# A nanobody against a DNA transformation protein from Amaricoccus

The target was a DNA transformation protein from Amaricoccus, or possibly one domain of it.

Target sequence: MLGGMAKARPEILDYYAELFEPLGVVEARRLFGGWQLLLDGRGFAFVISDVLYFRTDPPLRSELEGEGSRPFAYSRKDGREISTKLMSAPEADVDDPDALRAWAVRALAVG

Starting nanobody: EVQLVESGGGVVQPGGSLRLSCVASRIILDSSGYAWYRQTPGNQRDWLATIVRGDVTGYADSVKGRFTVSRDNAKNTVYLQMNSLRPEDTALYYCRDLRTGYWGQGTLVTVSS

Backbone model:
Amino acid sequence: MLGGMAKARPEILDYYAELFEPLGVVEARRLFGGWQLLLDGRGFAFVISDVLYFRTDPPLRSELEGEGSRPFAYSRKDGREISTKLMSAPEADVDDPDALRAWAVRALAVG
Amino acid sequence: EVQLVESGGGVVQPGGSLRLSCVASRIILDSSGYAWYRQTPGNQRDWLATIVRGDVTGYADSVKGRFTVSRDNAKNTVYLQMNSLRPEDTALYYCRDLRTGYWGQGTLVTVSS
């Protein structure tokens, strides 16, 4: 809580912090319209509008696409849609902590 | 300054084994995750294996079942045990501290048929 000046962080962040804690020290940092998740100081994921997205490189992106994951995308002021390297957690895995941790381990190696 | 020093590379016949070591120079990184990568000339570094807190590990499909990452925190050392080596495993092998992003200098593994 930053001096009581910021919006209350979503309760879902506490859920993910506990879920990922076996992998390391979990931190959440406000970033633009969402929250970056870090393990031992290394960013690996974001929570945007209560959706968990993993940071990806091309191999991991392709694997997540094969599981039905979708990129986080936004519209630029010139009207173009920008598709990011953030890929949503697969719907089949959202309630599976072991699956989410496996994806997180993959995301930690991106970069 | 953090330094990572890989060792244990060498020449081995197909089907052989090698154990690579990566020694970290500073103890303050013992809570960090570590990963192994390899690189062949003209190509990007390929991720192979990661080890994080609680010795939770992950592996690339190409090495699952053949390679094992482990660590000894008392020695500030991360290991990559490589079994059933194939000629296509020939590469320069790097360890990386995931917290800092620092790379080691690499250790060469040659699997000659």

The site comprised a helix end (Pro22, Leu23 and the adjoining Gly24), a strand-and-loop segment (Leu39 to Arg42), and a helical face (Val105 to Ala109) leading to Gly111. Numbering is sequential along each chain and follows no antibody scheme. All structures and binding outcomes were computed, and none was checked by experiment. Each round mutated the nanobody and compared it with the reference, the best design up to that point.

## Round 1: p.Gly54Pro

Where p.Gly54Pro was made, predicted affinity fell sharply. Gly54 in CDR2 had only grazed target Pro22, and the variant had no reliable pose. Proline may have restricted the loop's backbone unfavorably.

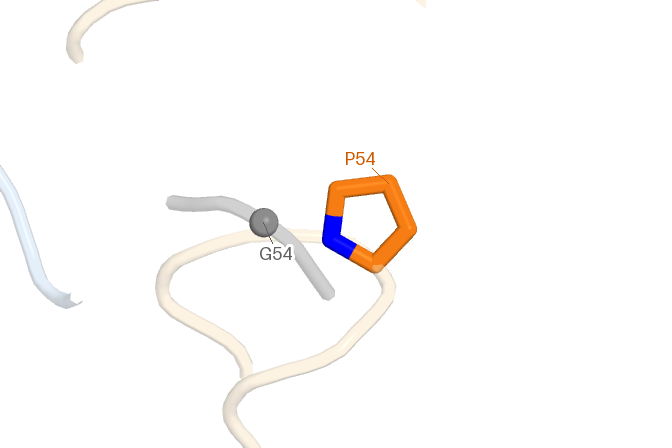
p.Gly54Pro laid onto the earlier pose, with the old side chain gray and the new orange; target residues, blue in close-ups, are too distant to be drawn. Each close-up shows one of several predicted models, with close polar atoms joined by dashes; some don't hold up in repeat predictions, and the text doesn't count them.

## Round 2: p.Arg53Val and p.Gly54Arg

Binding-wise, the variant with p.Arg53Val and p.Gly54Arg was predicted to be improved, and it became the reference. Arg53 had formed a salt bridge with target Glu21 and packed against Leu23 and Gly24. Arg54 took over that packing and hydrogen-bonded to the Glu21 backbone, while Val53 rested against target Asp40. The salt bridge was thus dispensable here, though neither mutation could be credited alone.

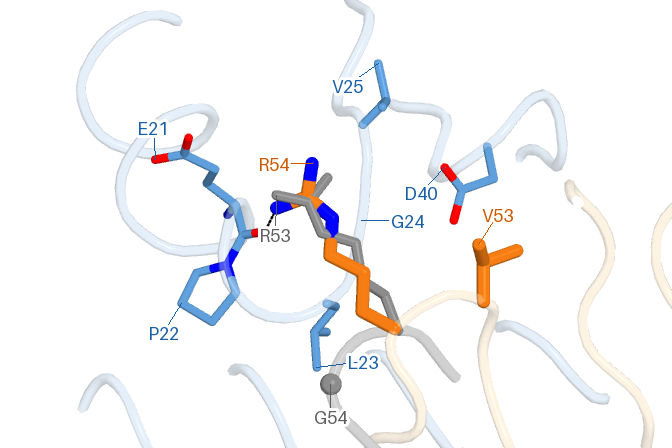
p.Arg53Val and p.Gly54Arg with target Glu21 to Val25 and Asp40.

## Round 3: p.Thr50Glu and p.Leu98Ile

Once p.Thr50Glu and p.Leu98Ile were made, the modelled interaction was severely undermined. Thr50 in CDR2 had packed against target Val105. Leu98 in CDR3 had lain against target Arg42 and Leu108, with a backbone hydrogen bond to Arg42. The variant could not be placed confidently. A charge beside nonpolar Val105, altered branching at position 98, or both may have been responsible.

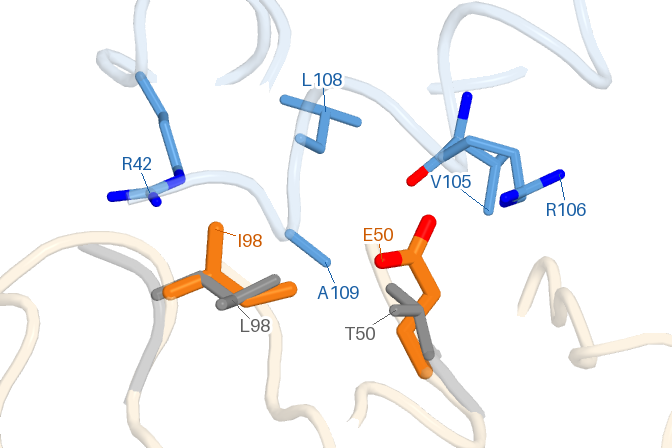
p.Thr50Glu and p.Leu98Ile laid onto the earlier pose, with target Arg42, Val105, Arg106, Leu108 and Ala109.

## Round 4: p.Thr50Ser and p.Leu98Phe

With p.Thr50Ser and p.Leu98Phe, expected affinity dropped steeply, and no dependable pose emerged. Serine lacks a methyl group that may have served the Val105 contact, while phenylalanine may have been too bulky beside Arg42 and Leu108. Their effects could not be separated.

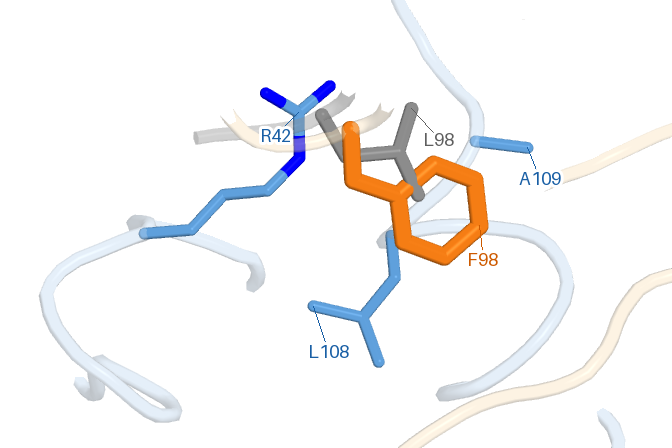
p.Leu98Phe with target Arg42, Leu108 and Ala109.

## Round 5: p.Ala35Ile

In predicted binding, the p.Ala35Ile variant was essentially unchanged. Ala35 in CDR1 had scarcely reached target Ala109, whereas isoleucine packed against it. The added contact brought no evident benefit, and the mutation was not kept.

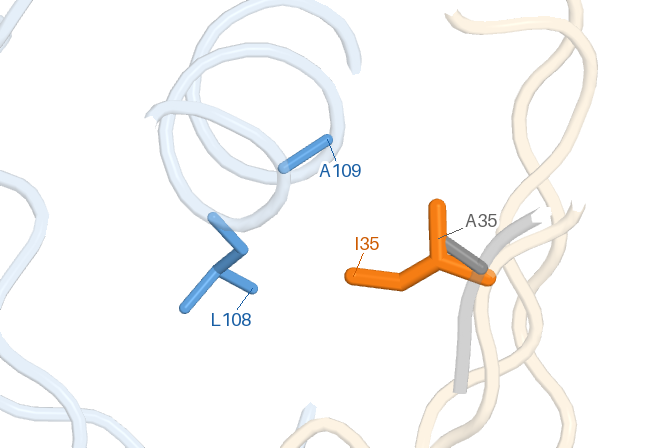
p.Ala35Ile with target Leu108 and Ala109.

## Round 6: p.Arg54Thr

Once p.Arg54Thr was made, the modelled interaction was strengthened, and this variant became the reference. Arginine's hydrogen bond to the Glu21 backbone gave way to one between Thr54 and the backbone of target Pro22. Packing shifted from Leu23 and Gly24 to Pro22 and Leu23. Helix ends often expose carbonyl groups, and threonine's compact pairing of hydroxyl and methyl probably suited this partly polar, partly nonpolar spot.

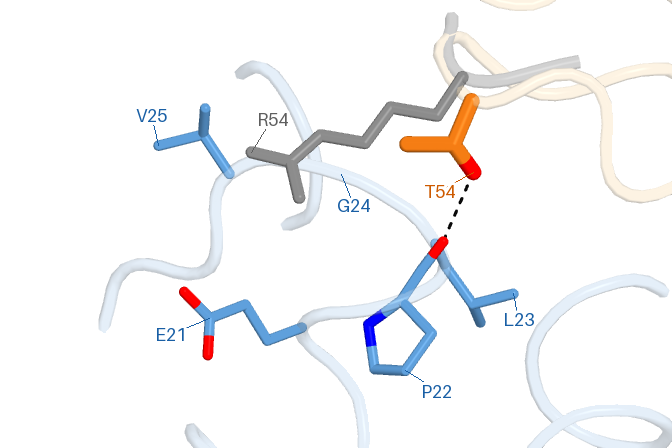
p.Arg54Thr with target Glu21 to Val25.

## Round 7: p.Gly58Arg

Where p.Gly58Arg was made, computed affinity plunged. Gly58 in CDR2 had lightly brushed target Val105, and the variant's placement was uncertain. There may have been no room for a long, charged side chain against this helix.

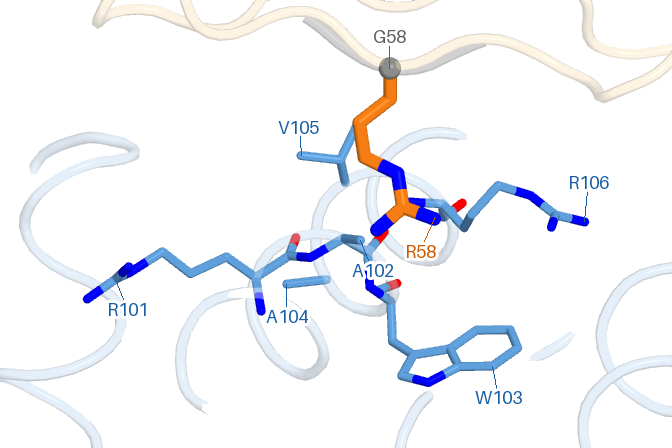
p.Gly58Arg laid onto the earlier pose, with target Arg101 to Arg106.

## Round 8: p.Leu98Asp

Binding-wise, the p.Leu98Asp variant was predicted to be greatly impaired and lacked a credible pose. In the reference, Leu98 still hydrogen-bonded through its backbone to target Arg42. Aspartate could in principle have paired with that arginine, but losing a nonpolar side chain apparently mattered more.

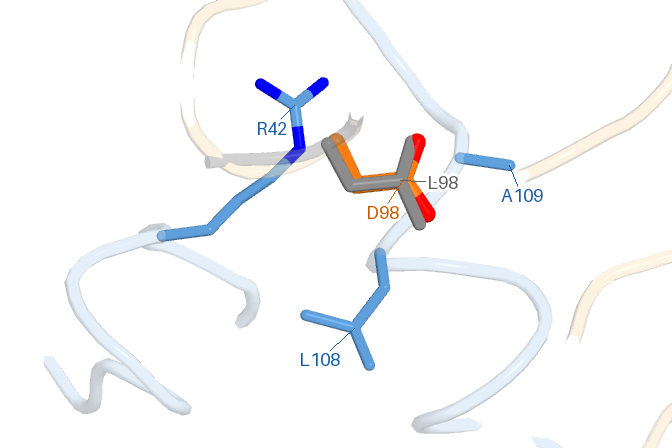
p.Leu98Asp laid onto the earlier pose, with target Arg42, Leu108 and Ala109.

## Round 9: p.Val53Ile

Once p.Val53Ile was made, the predicted interaction was weakened, so valine stayed. Both residues packed against target Asp40, and the contacts did not explain the difference.

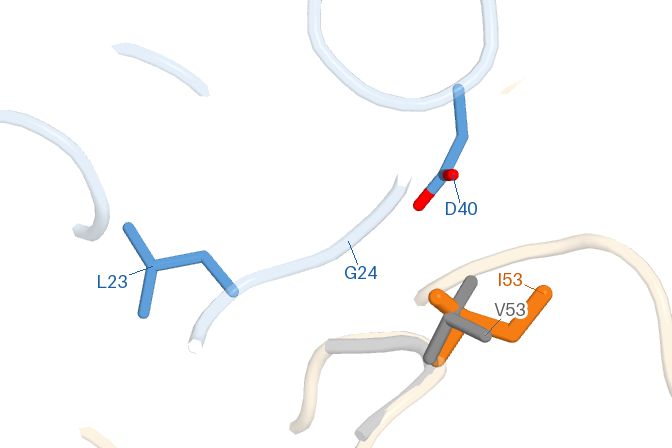
p.Val53Ile with target Leu23, Gly24 and Asp40.

## Round 10: p.Leu98Tyr

With p.Leu98Tyr, expected affinity declined drastically, and no trustworthy pose remained. The backbone hydrogen bond to Arg42 did not require leucine chemically, but an aromatic ring may have crowded the site and held the backbone away.

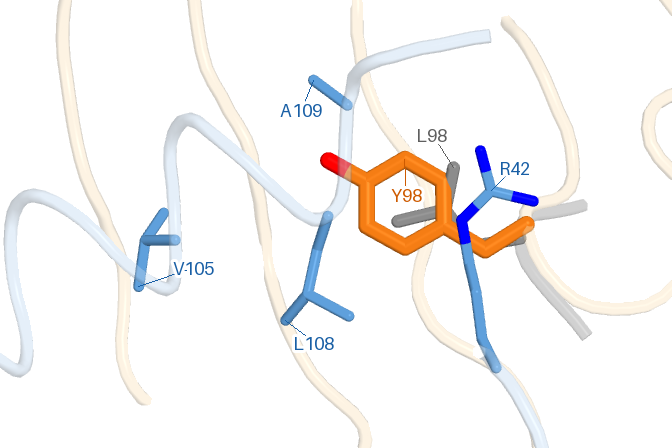
p.Leu98Tyr with target Arg42, Val105, Leu108 and Ala109.

## Round 11: p.Leu98Val

In modelled binding, the p.Leu98Val variant was heavily impaired, again without a settled pose near Arg42. Valine is nonpolar but shorter than leucine and branched nearer the backbone. Together with aspartate and tyrosine, it suggested that the position needed leucine's shape as well as its hydrophobicity.

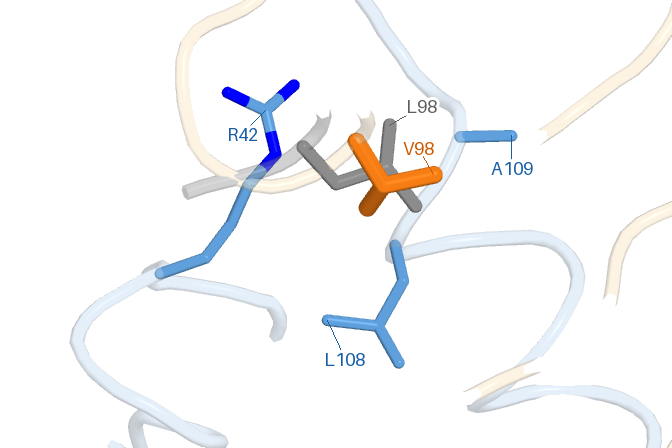
p.Leu98Val with target Arg42, Leu108 and Ala109.

## Round 12: p.Thr54Asn

Once p.Thr54Asn was made, the computed interaction was badly undermined, leaving no reliable pose. Asparagine can also donate hydrogen bonds, but may have failed to reproduce threonine's fit against Pro22 and Leu23. Since glycine and arginine had both been accommodated, the contacts did not fully explain so large a loss.

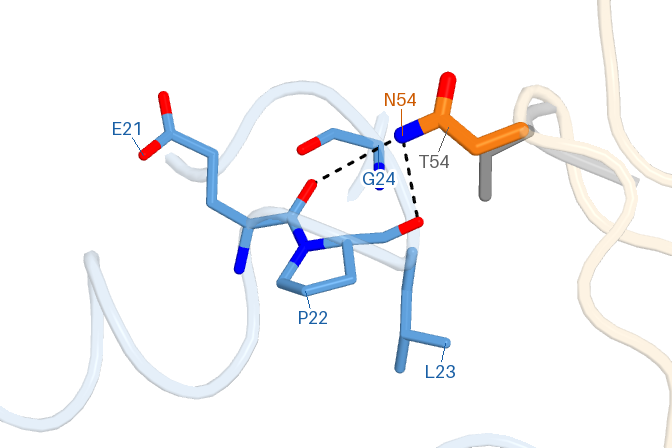
p.Thr54Asn with target Glu21 to Gly24.

## Round 13: p.Thr50Ile and p.Arg99Asn

Where p.Thr50Ile and p.Arg99Asn were made, predicted affinity fell a long way, and the pose became doubtful. Thr50 had contacted target Val105, while Arg99 in CDR3 had packed against target Asp40 and hydrogen-bonded to its backbone. Extra bulk at position 50 or lost reach and charge at position 99 could each have contributed.

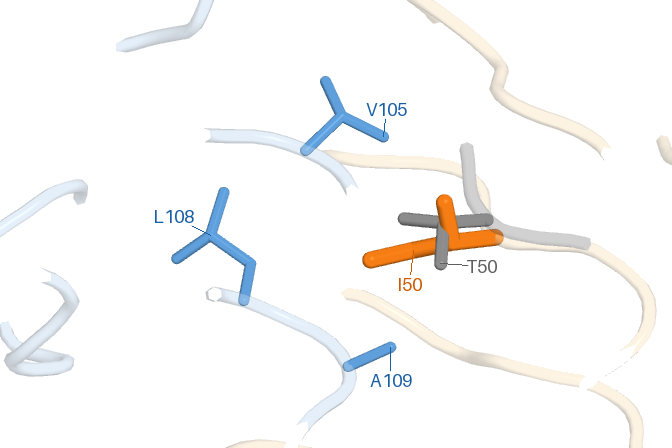
p.Thr50Ile with target Val105, Leu108 and Ala109.

## Round 14: p.Ala35Leu

Binding-wise, the p.Ala35Leu variant was predicted to be about level with the reference and was not retained. Leucine turned alanine's glancing contact with target Ala109 into packing, but the backbone hydrogen bond from nanobody Leu98 to Arg42 disappeared. These changes may have offset each other, although isoleucine had brought no gain either.

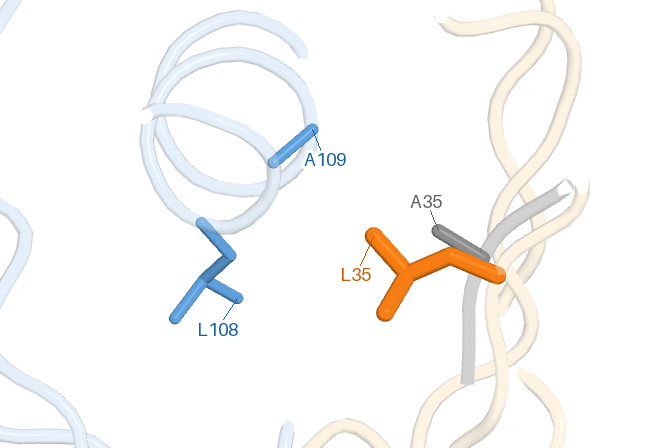
p.Ala35Leu with target Leu108 and Ala109.

## Round 15: p.Gly58Leu and p.Leu98Tyr

Once p.Gly58Leu and p.Leu98Tyr were made, the modelled interaction was greatly weakened, with no convincing pose. The mutations added bulk near target Val105 and Arg42, respectively. Tyrosine alone had already caused a large loss, so the round showed only that Leu58 did not rescue it.

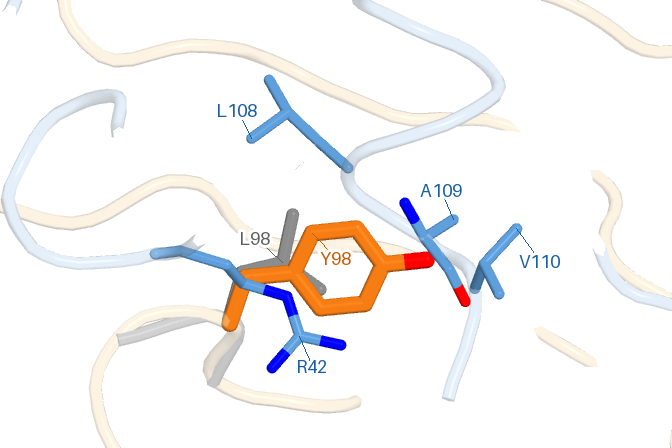
p.Gly58Leu and p.Leu98Tyr were made together; p.Leu98Tyr is laid onto the earlier pose with target Arg42, Leu108, Ala109 and Val110.

## Round 16: p.Gly33Ile

Where p.Gly33Ile was made, predicted affinity climbed steeply, and the variant became the reference. Gly33 in CDR1 had made no consistent target contact. Isoleucine packed against target Leu108, and nanobody Leu98 regained packing against Ala109. The new side chain probably filled a gap over exposed nonpolar surface and may have helped seat CDR3.

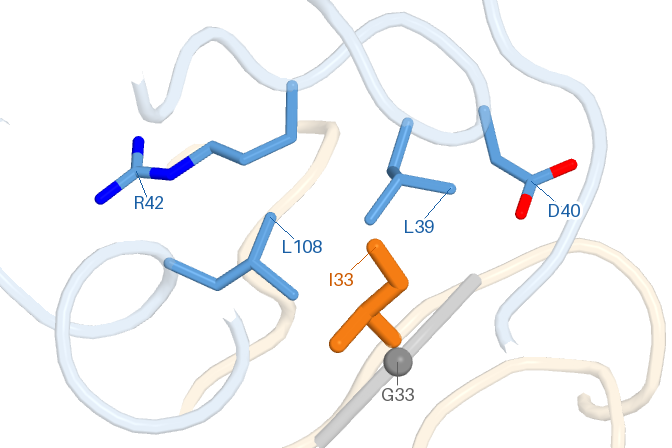
p.Gly33Ile with target Leu39, Asp40, Arg42 and Leu108.

## Round 17: p.Ile33Phe and p.Arg99Pro

In expected binding, the variant with p.Ile33Phe and p.Arg99Pro was severely impaired and could not be positioned reliably. Phenylalanine may have overfilled the space beside target Leu108. Proline removed the arginine that had engaged Asp40 and may also have distorted CDR3. Either could have caused the loss.

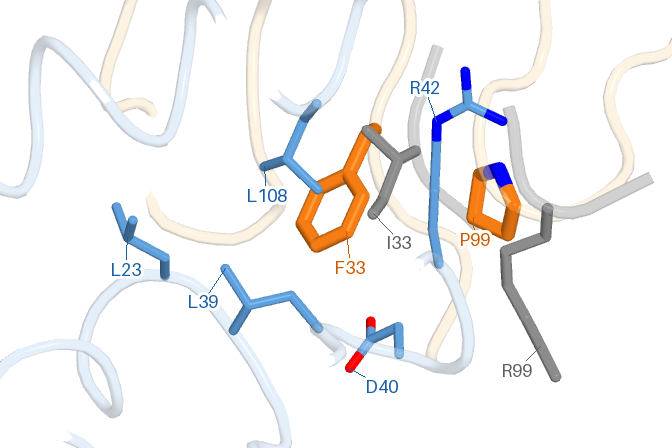
p.Ile33Phe and p.Arg99Pro with target Leu23, Leu39, Asp40, Arg42 and Leu108.

## The final design

The best design was that of round 16, carrying p.Gly33Ile, p.Arg53Val and p.Gly54Thr relative to the start. It was predicted to bind far better than the starting nanobody, with a confidently modelled interface.

Final nanobody: EVQLVESGGGVVQPGGSLRLSCVASRIILDSSIYAWYRQTPGNQRDWLATIVVTDVTGYADSVKGRFTVSRDNAKNTVYLQMNSLRPEDTALYYCRDLRTGYWGQGTLVTVSS

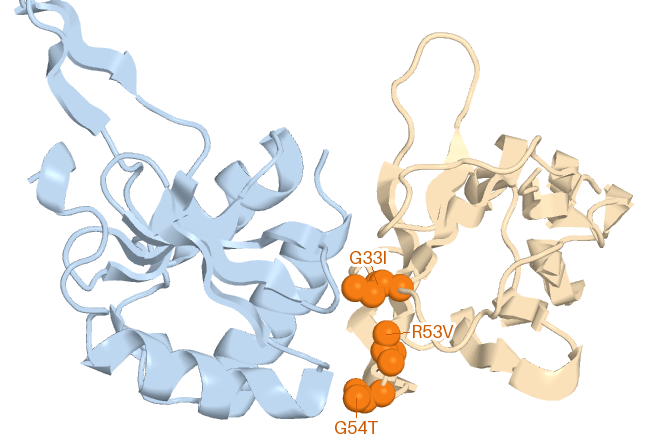
The final complex, with the target pale blue, the nanobody pale orange and the side chains that differ from the start as orange spheres.

## What the target wants from a binder

The predictions favored closely fitted nonpolar side chains over the target's Val105 to Ala109 helix. Nanobody Ile33 covered Leu108, and Leu98 lay against Arg42, Leu108 and Ala109. Thr50 met Val105, framework Trp47 met Arg106 and Ala109, and Tyr37 hydrogen-bonded to the Ala109 backbone.

At the other helix end, they favored threonine at position 54, which finally hydrogen-bonded to the backbones of Pro22 and Leu23, with nanobody Val52 and Val56 also packing against Leu23. Beside target Asp40, valine was preferred to isoleucine at position 53.

Nanobody Arg99 and Arg96 hydrogen-bonded to the backbones of Asp40 and Gly111, respectively. Thr50 and Arg99 were never mutated alone, so their individual importance remained uncertain. Like charges persisted between nanobody Arg96 and target Arg42, and between nanobody Asp61 and target Glu63; relieving them was not tested.

The predictions argued against aspartate, tyrosine or valine at position 98, proline or asparagine at 54, and arginine at 58. Larger aliphatic residues at position 35 were tolerated but offered no predicted gain.